# Tuning a nanobody against a Microvirga HMA domain

The target is an HMA domain-containing protein from Microvirga.

Target sequence: MNRFQADNLFRIPKMMCASCVAALTSALHALDGVAHVEANLMARTVRVVSRHYESALLRTLREAGFPAEPVLQPLG

Starting nanobody, numbered sequentially along the chain: QVQLQESGGGLVQPGGSLRLSCAASGSISSLYEMGWYRQTPGNQRELVATIDDEGETYYADSLKGRFTISRENAENTVYLQMNSLKPEDTAIYYCKYEAIPFGRDSKDYWGQGTQVTVSS

Every structure and every effect on binding described here is a computational prediction, not a measurement.

## Step 1: p.Glu33Ile/p.Gly103Phe

In the binder's CDR1, Glu33 rests against target Tyr53 and hydrogen-bonds to target Ser55. Gly103, in CDR3, grazes target Arg3, Phe4 and Gln5.

The calculation disfavors the pair, so the starting design remains the baseline. No reliable pose emerges. Isoleucine cannot keep the hydrogen bond and phenylalanine may crowd the loop, but neither effect is isolated.

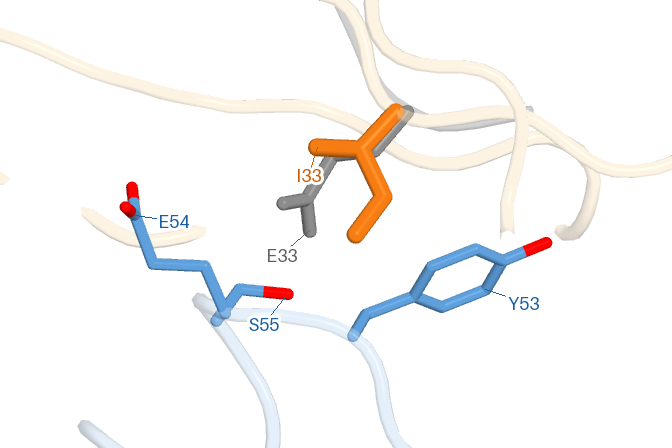
p.Glu33Ile overlaid on the earlier pose near target Tyr53, Glu54 and Ser55, with the old side chain gray, the new one orange and target residues blue. In every panel, a dashed line is a polar contact in that particular model; some don't hold up in repeat predictions, and the text doesn't count them.

## Step 2: p.Glu33Tyr/p.Thr57Gln/p.Ile100Ser

Binder Glu33 again starts beside target Tyr53 and Ser55. CDR2's Thr57 bonds through its backbone to target Arg59, and CDR3's Ile100 lies against target Phe4 and Tyr53.

This set is disfavored, and its placement is uncertain. Serine at 100 plausibly gives up useful nonpolar contact, though the other swaps may contribute.

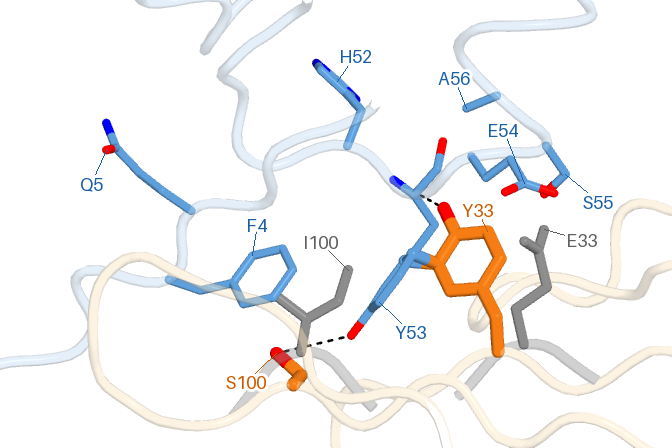
p.Glu33Tyr and p.Ile100Ser with target Phe4, Tyr53 and Ser55.

## Step 3: p.Tyr58Leu/p.Lys96Val/p.Ser106Leu

CDR2's Tyr58 covers the target helix at Ser55, Leu58, Arg59 and Arg62. In CDR3, Lys96 forms a salt bridge with target Glu54, and Ser106 touches target Ala6.

The calculation prefers the baseline and cannot place the variant with confidence. Losing a ring and a charge pair together is a likely cause.

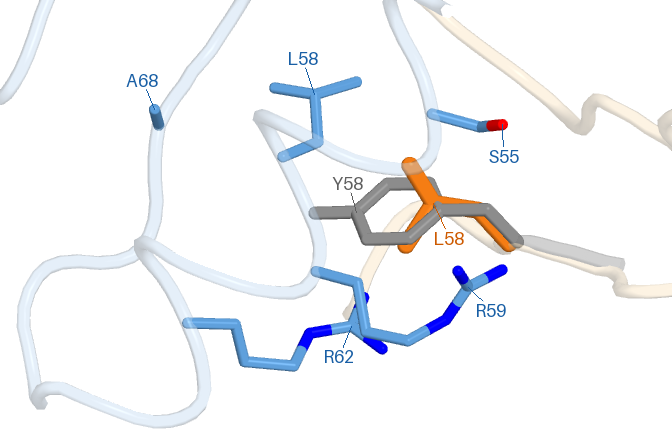
p.Tyr58Leu overlaid on the earlier pose beside target Ser55, Leu58, Arg59 and Arg62.

## Step 4: p.Tyr58Phe/p.Ile100Tyr/p.Asp108Arg

Binder Tyr58 covers the helix and hydrogen-bonds to target Arg62. Ile100 meets target Phe4 and Tyr53, while CDR3's Asp108 has no lasting partner.

The trio is favored and becomes the baseline. Phe58 keeps the helix contacts without the hydrogen bond. Tyr100 meets target Ala6 and Tyr53 and bonds to the backbone of target Glu54, while Arg108 bonds to that of target Asp7. These new bonds may help, but the credit cannot be divided.

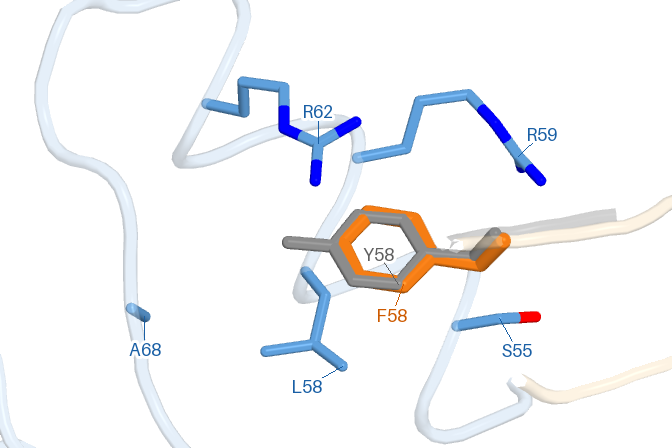
p.Tyr58Phe with target Ser55, Leu58, Arg59 and Arg62.

## Step 5: p.Gly103Leu/p.Ser106Tyr/p.Arg108Tyr

All three sit in CDR3. Gly103 brushes target Asn2 and Phe4, Ser106 touches target Ala6 and pairs backbones with target Gln5, and Arg108 bonds to target Asp7.

The calculation strongly disfavors the result and finds no dependable pose. Bulk at 103 and 106 may keep the loop from lying along the target's N-terminal stretch.

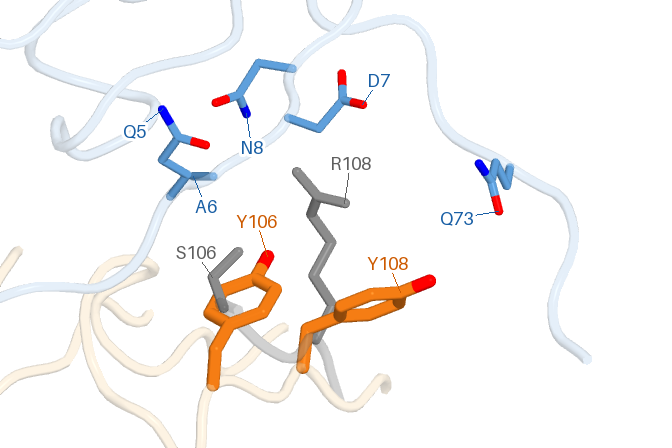
p.Ser106Tyr and p.Arg108Tyr overlaid on the earlier pose near target Gln5, Ala6 and Asp7.

## Step 6: p.Tyr32Phe/p.Phe102Pro/p.Ser106Gly

CDR1's Tyr32 skims target Tyr53. CDR3's Phe102 leans on target Asn2, and Ser106 lies along target Gln5 and Ala6.

These swaps are disfavored. Phe32 gains a backbone bond to target Tyr53, but Pro102 shifts to target Ala6, Arg51 and His52, and Gly106 loses steady contact. Proline and glycine both alter backbone preferences, so the loop probably rearranges.

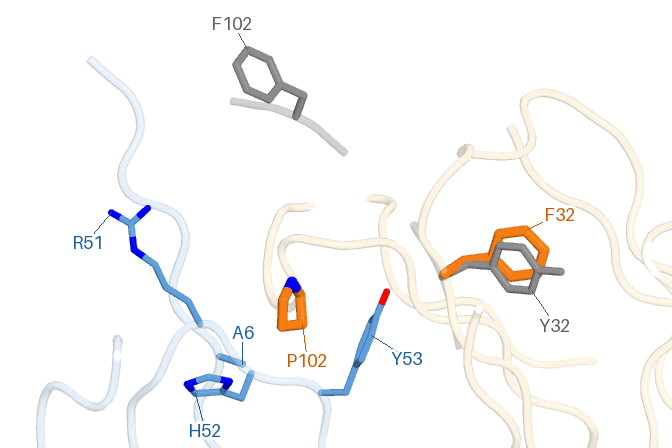
p.Phe102Pro and p.Tyr32Phe near target Ala6, Arg51, His52 and Tyr53, with the old binder overlaid on the new pose.

## Step 7: p.Glu98Arg

CDR3's Glu98 sits close to target Glu54, which is also negatively charged.

This single swap is favored and is carried forward. Arg98 forms a salt bridge with target Glu54 and hydrogen-bonds to target Asn8 and the backbone of target Asp7. Repulsion apparently becomes attraction, with a side chain long enough to link the target's helix and strand.

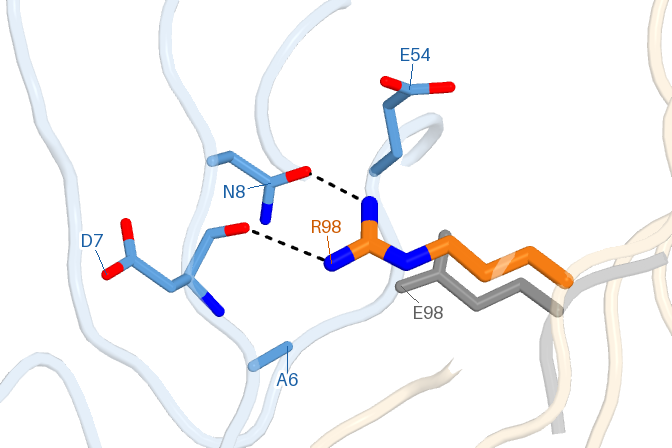
p.Glu98Arg with target Asp7, Asn8 and Glu54.

## Step 8: p.Phe58Tyr/p.Tyr100Phe/p.Arg108Asp

Binder Phe58 covers the helix. Tyr100 and Arg108 bond to the target backbone at Glu54 and Asp7, respectively.

The variant is heavily disfavored. Tyr58 regains its bond to target Arg62, but both backbone bonds disappear, as does binder Arg98's bond to target Asp7. Aspartate at 108 may also be unwelcome near these acidic target residues.

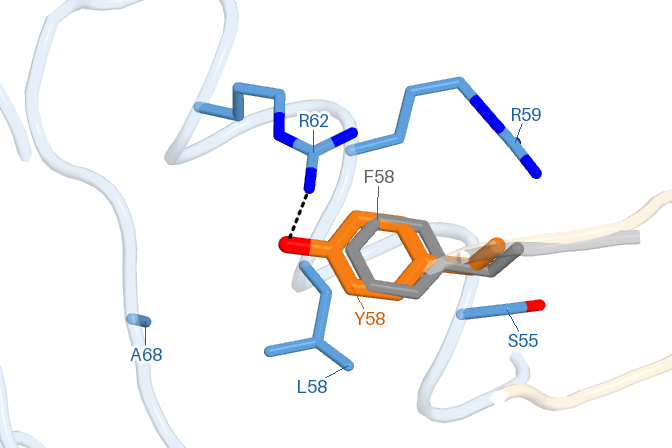
p.Phe58Tyr with target Ser55, Leu58, Arg59 and Arg62.

## Step 9: p.Leu31Phe/p.Phe102Leu

CDR1's Leu31 touches target Arg3 and Phe4, and CDR3's Phe102 touches target Arg3.

The calculation favors this exchange, giving a new baseline. Phe31 contacts target Phe4 and Tyr53, while Leu102 contacts target Arg3 and Phe4. A better nonpolar fit around Phe4 seems to outweigh the lost bond between binder Tyr37 and target Glu54.

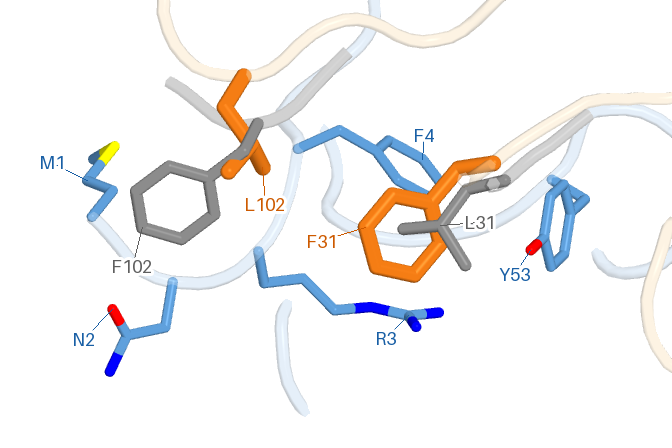
p.Leu31Phe and p.Phe102Leu with target Arg3, Phe4 and Tyr53.

## Step 10: p.Phe31Met/p.Phe58Tyr/p.Tyr100Phe

Binder Phe31 and Tyr100 both contact target Phe4 and Tyr53, and Tyr100 also bonds to the backbone of target Glu54. Phe58 covers the helix.

This combination is strongly disfavored. Tyr58 bonds to target Arg62, but Met31 only grazes target Tyr53 and Phe100 lacks the backbone bond. Binder Arg98 loses its salt bridge, and Leu102 leaves target Arg3 and Phe4, suggesting a broad loosening.

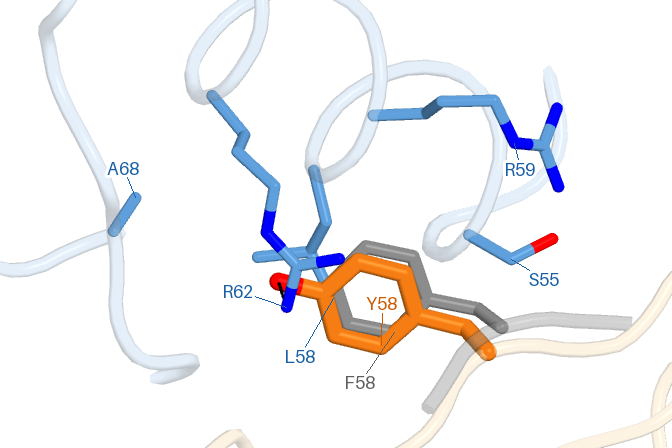
p.Phe58Tyr beside target Ser55, Leu58, Arg59 and Arg62.

## Step 11: p.Tyr32Asn/p.Glu33Ser/p.Glu56Asp

Binder Tyr32 skims target Tyr53. Glu33 hydrogen-bonds to target Glu54 and Ser55 but brings its charge close to that glutamate's. CDR2's Glu56 hardly reaches target Arg59.

Favored by the calculation, this design becomes the baseline. Asn32 and Ser33 make only light contact, while Asp56 bonds to target Ser55 and pairs with target Arg59. The binder's own Glu54 gains a salt bridge to target Arg3, although Tyr100 loses its backbone bond. Better charge matching is a plausible explanation.

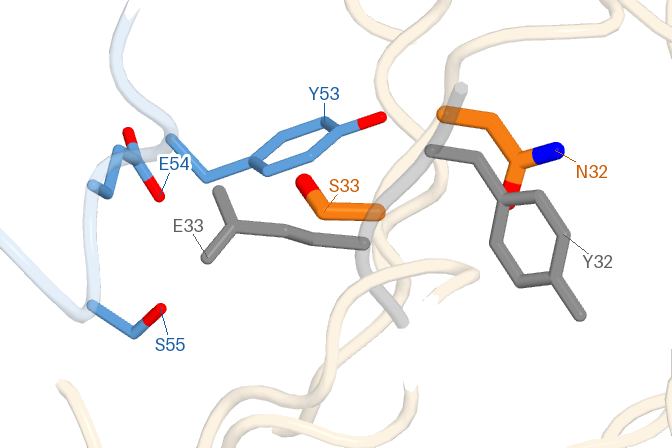
p.Glu33Ser and p.Tyr32Asn with target Tyr53, Glu54 and Ser55.

## Step 12: p.Thr50Ser/p.Thr57Ile/p.Arg98Asn

In CDR2, Thr50 brushes target Glu54 and Ser55, and Thr57's backbone bonds to target Arg59. CDR3's Arg98 links target Asp7, Asn8 and Glu54.

The calculation disfavors these swaps by a wide margin. Ser50 remains peripheral and Ile57 keeps the backbone bond, but Asn98 has no steady partner. Losing arginine's reach and charge is the likeliest cause, consistent with step 7.

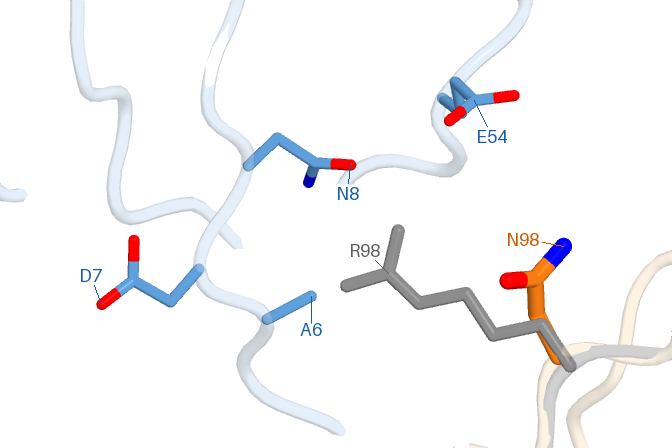
p.Arg98Asn with target Asp7, Asn8 and Glu54.

## Step 13: p.Asp52Tyr/p.Tyr59His/p.Arg108Tyr

CDR2's Asp52 touches target Tyr53, and Tyr59's backbone bonds to target Arg62. Binder Arg108 now only skims target Asp7, Asn8, Glu54 and Gln73.

The set is sharply disfavored. Tyr52 spreads over target Tyr53, Glu54 and Ser55, and Tyr108 meets target Gln73. However, the backbone bonds from binder positions 57 and 59 vanish, along with the salt bridge to target Arg3. The larger residue at 52 may displace CDR2.

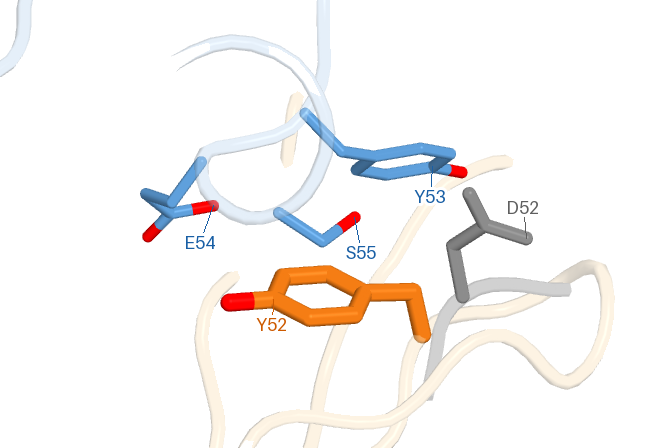
p.Asp52Tyr with target Tyr53, Glu54 and Ser55.

## Step 14: p.Phe58Asn

Binder Phe58 spans target Ser55, Leu58, Arg59 and Arg62.

On its own, this swap is strongly disfavored. Asn58 hydrogen-bonds to target Arg62 but covers only Ser55 and Leu58, and neighboring binder residues Asp56 and Tyr59 lose hydrogen bonds. A broad ring evidently suits this surface better than a small polar group.

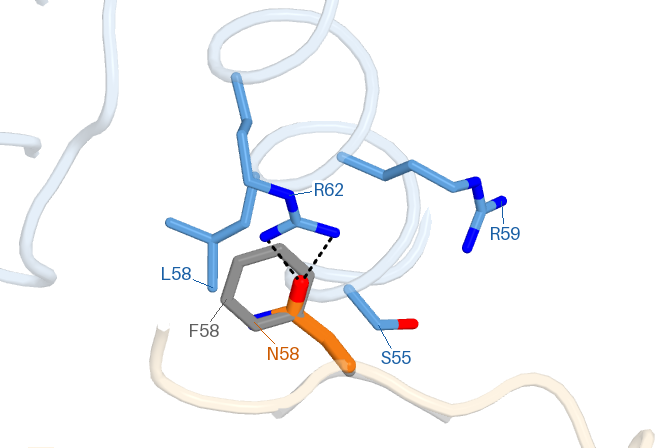
p.Phe58Asn with target Ser55, Leu58, Arg59 and Arg62.

## Step 15: p.Arg108Asn

Binder Arg108 makes glancing contact with target Asp7, Asn8, Glu54 and Gln73.

The calculation shows no real preference, and the baseline stays. Asn108 has no steady contact, which suggests that arginine contributes little in this design.

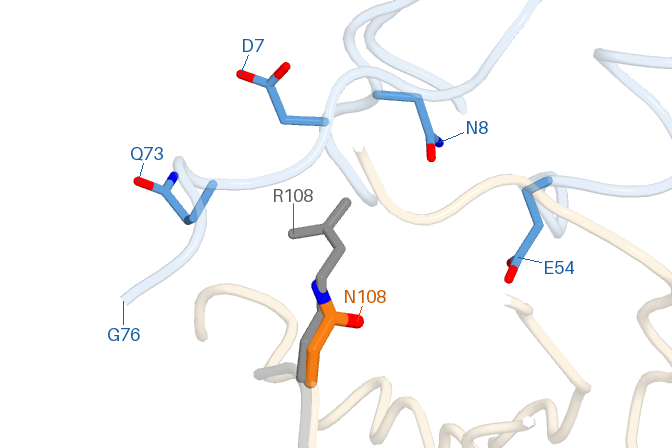
p.Arg108Asn near target Asp7, Asn8, Glu54 and Gln73.

## Step 16: p.Phe31Leu/p.Phe58Tyr/p.Arg98Glu

Binder Phe31 contacts target Arg3, Phe4 and Tyr53, Phe58 covers the helix, and Arg98 pairs with target Glu54.

Restoring the starting residues is heavily disfavored. Tyr58 again bonds to target Arg62, but Leu31 makes only faint contact and Glu98 faces target Glu54 with a like charge. That repulsion probably explains part of the drop.

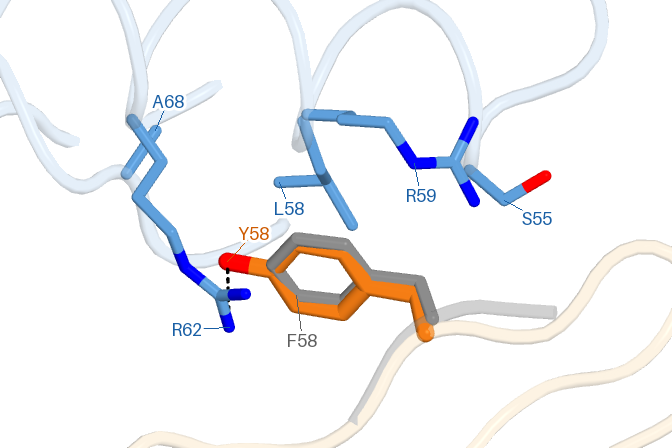
p.Phe58Tyr against target Ser55, Leu58, Arg59 and Arg62.

## Step 17: p.Phe31Tyr

CDR1's Phe31 lies against target Arg3, Phe4 and Tyr53.

The swap is neither favored nor disfavored, so Phe31 stays. Tyr31 keeps target Phe4 and trades its other contacts for a bond to the backbone of target Asn2, apparently an even exchange.

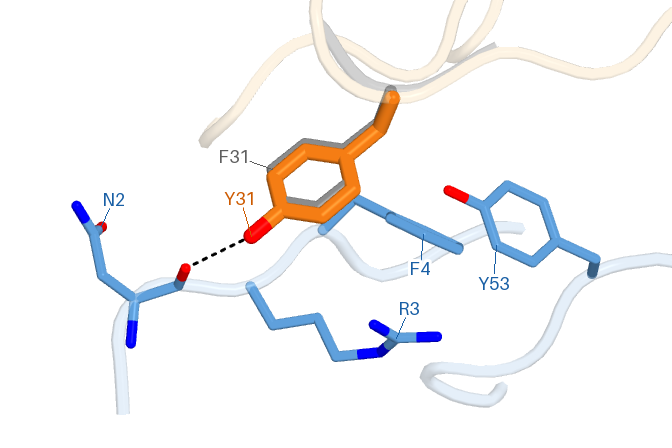
p.Phe31Tyr with target Asn2, Arg3, Phe4 and Tyr53.

## Step 18: p.Tyr100Phe

CDR3's Tyr100 contacts target Phe4, Ala6 and Tyr53.

The prediction is essentially unchanged, and Tyr100 is retained. Phe100 makes the same contacts. With the backbone bond gone since step 11, the hydroxyl appears dispensable.

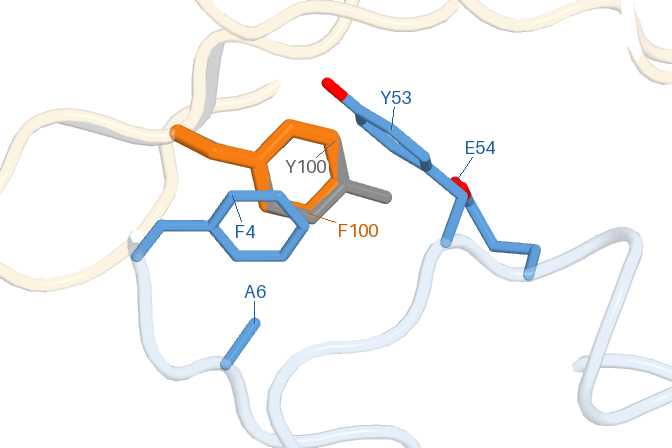
p.Tyr100Phe with target Phe4, Ala6 and Tyr53.

## Step 19: p.Ser33Arg/p.Leu102Thr/p.Arg108Gly

Binder Ser33 grazes target Tyr53, Leu102 lies along target Asn2, Arg3 and Phe4, and Arg108 is only loosely engaged.

The calculation strongly disfavors this variant and offers no trustworthy pose. Arginine may crowd position 33 and threonine offers less nonpolar surface at 102, but the cause remains unresolved.

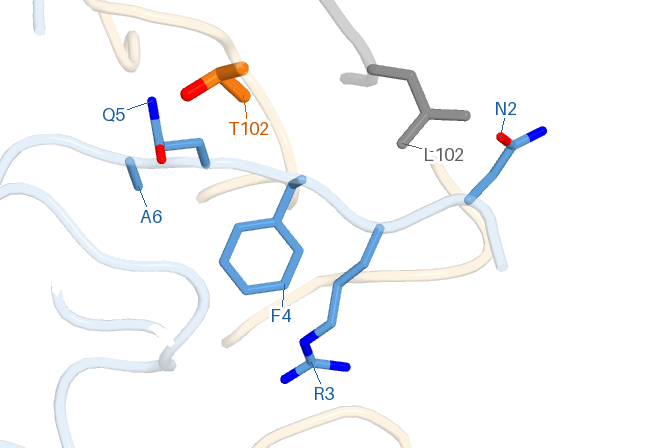
p.Leu102Thr overlaid on the earlier pose near target Asn2, Arg3 and Phe4.

## The best design

The step 11 design, which also carries the swaps of steps 4, 7 and 9, is strongly favored over the start and has a confidently predicted interface.

Final sequence: QVQLQESGGGLVQPGGSLRLSCAASGSISSFNSMGWYRQTPGNQRELVATIDDEGDTFYADSLKGRFTISRENAENTVYLQMNSLKPEDTAIYYCKYRAYPLGRDSKRYWGQGTQVTVSS

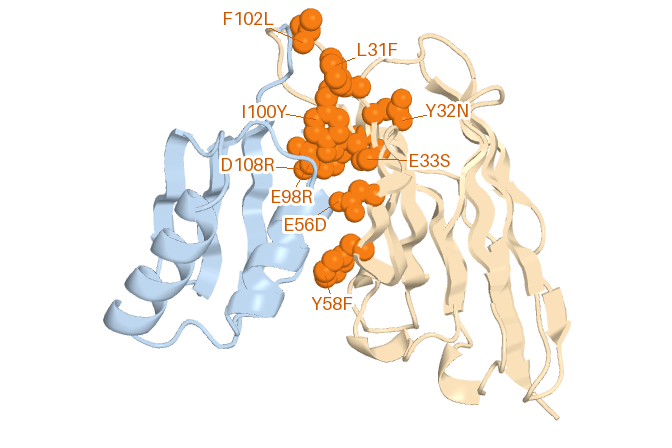
The final complex, with the target pale blue, the binder pale orange and side chains that differ from the start as orange spheres.

## What this target wants

Single swaps give the clearest evidence. The predictions favor arginine at binder position 98, joining Lys96 against target Glu54, and phenylalanine at 58 across the helix. Tyrosine at 58 is never tested against phenylalanine alone.

Around target Phe4 and Tyr53, they favor aromatic rings at 31 and 100, with or without a hydroxyl, and leucine at 102. Acidic binder residues at 54, 56 and 61 meet target Arg3, Arg59 and Arg62, respectively. The backbone at 57 and 59 holds the helix, while framework Tyr37, Arg45, Leu47 and Trp110 cover the target loop at Pro70 and Leu72. Position 108 accepts arginine or asparagine.

The predictions argue against an acid at 98 or a small polar residue at 58. With less certainty, because these swaps come only in groups, they also discourage bulky replacements at 33, 52, 103 and 106.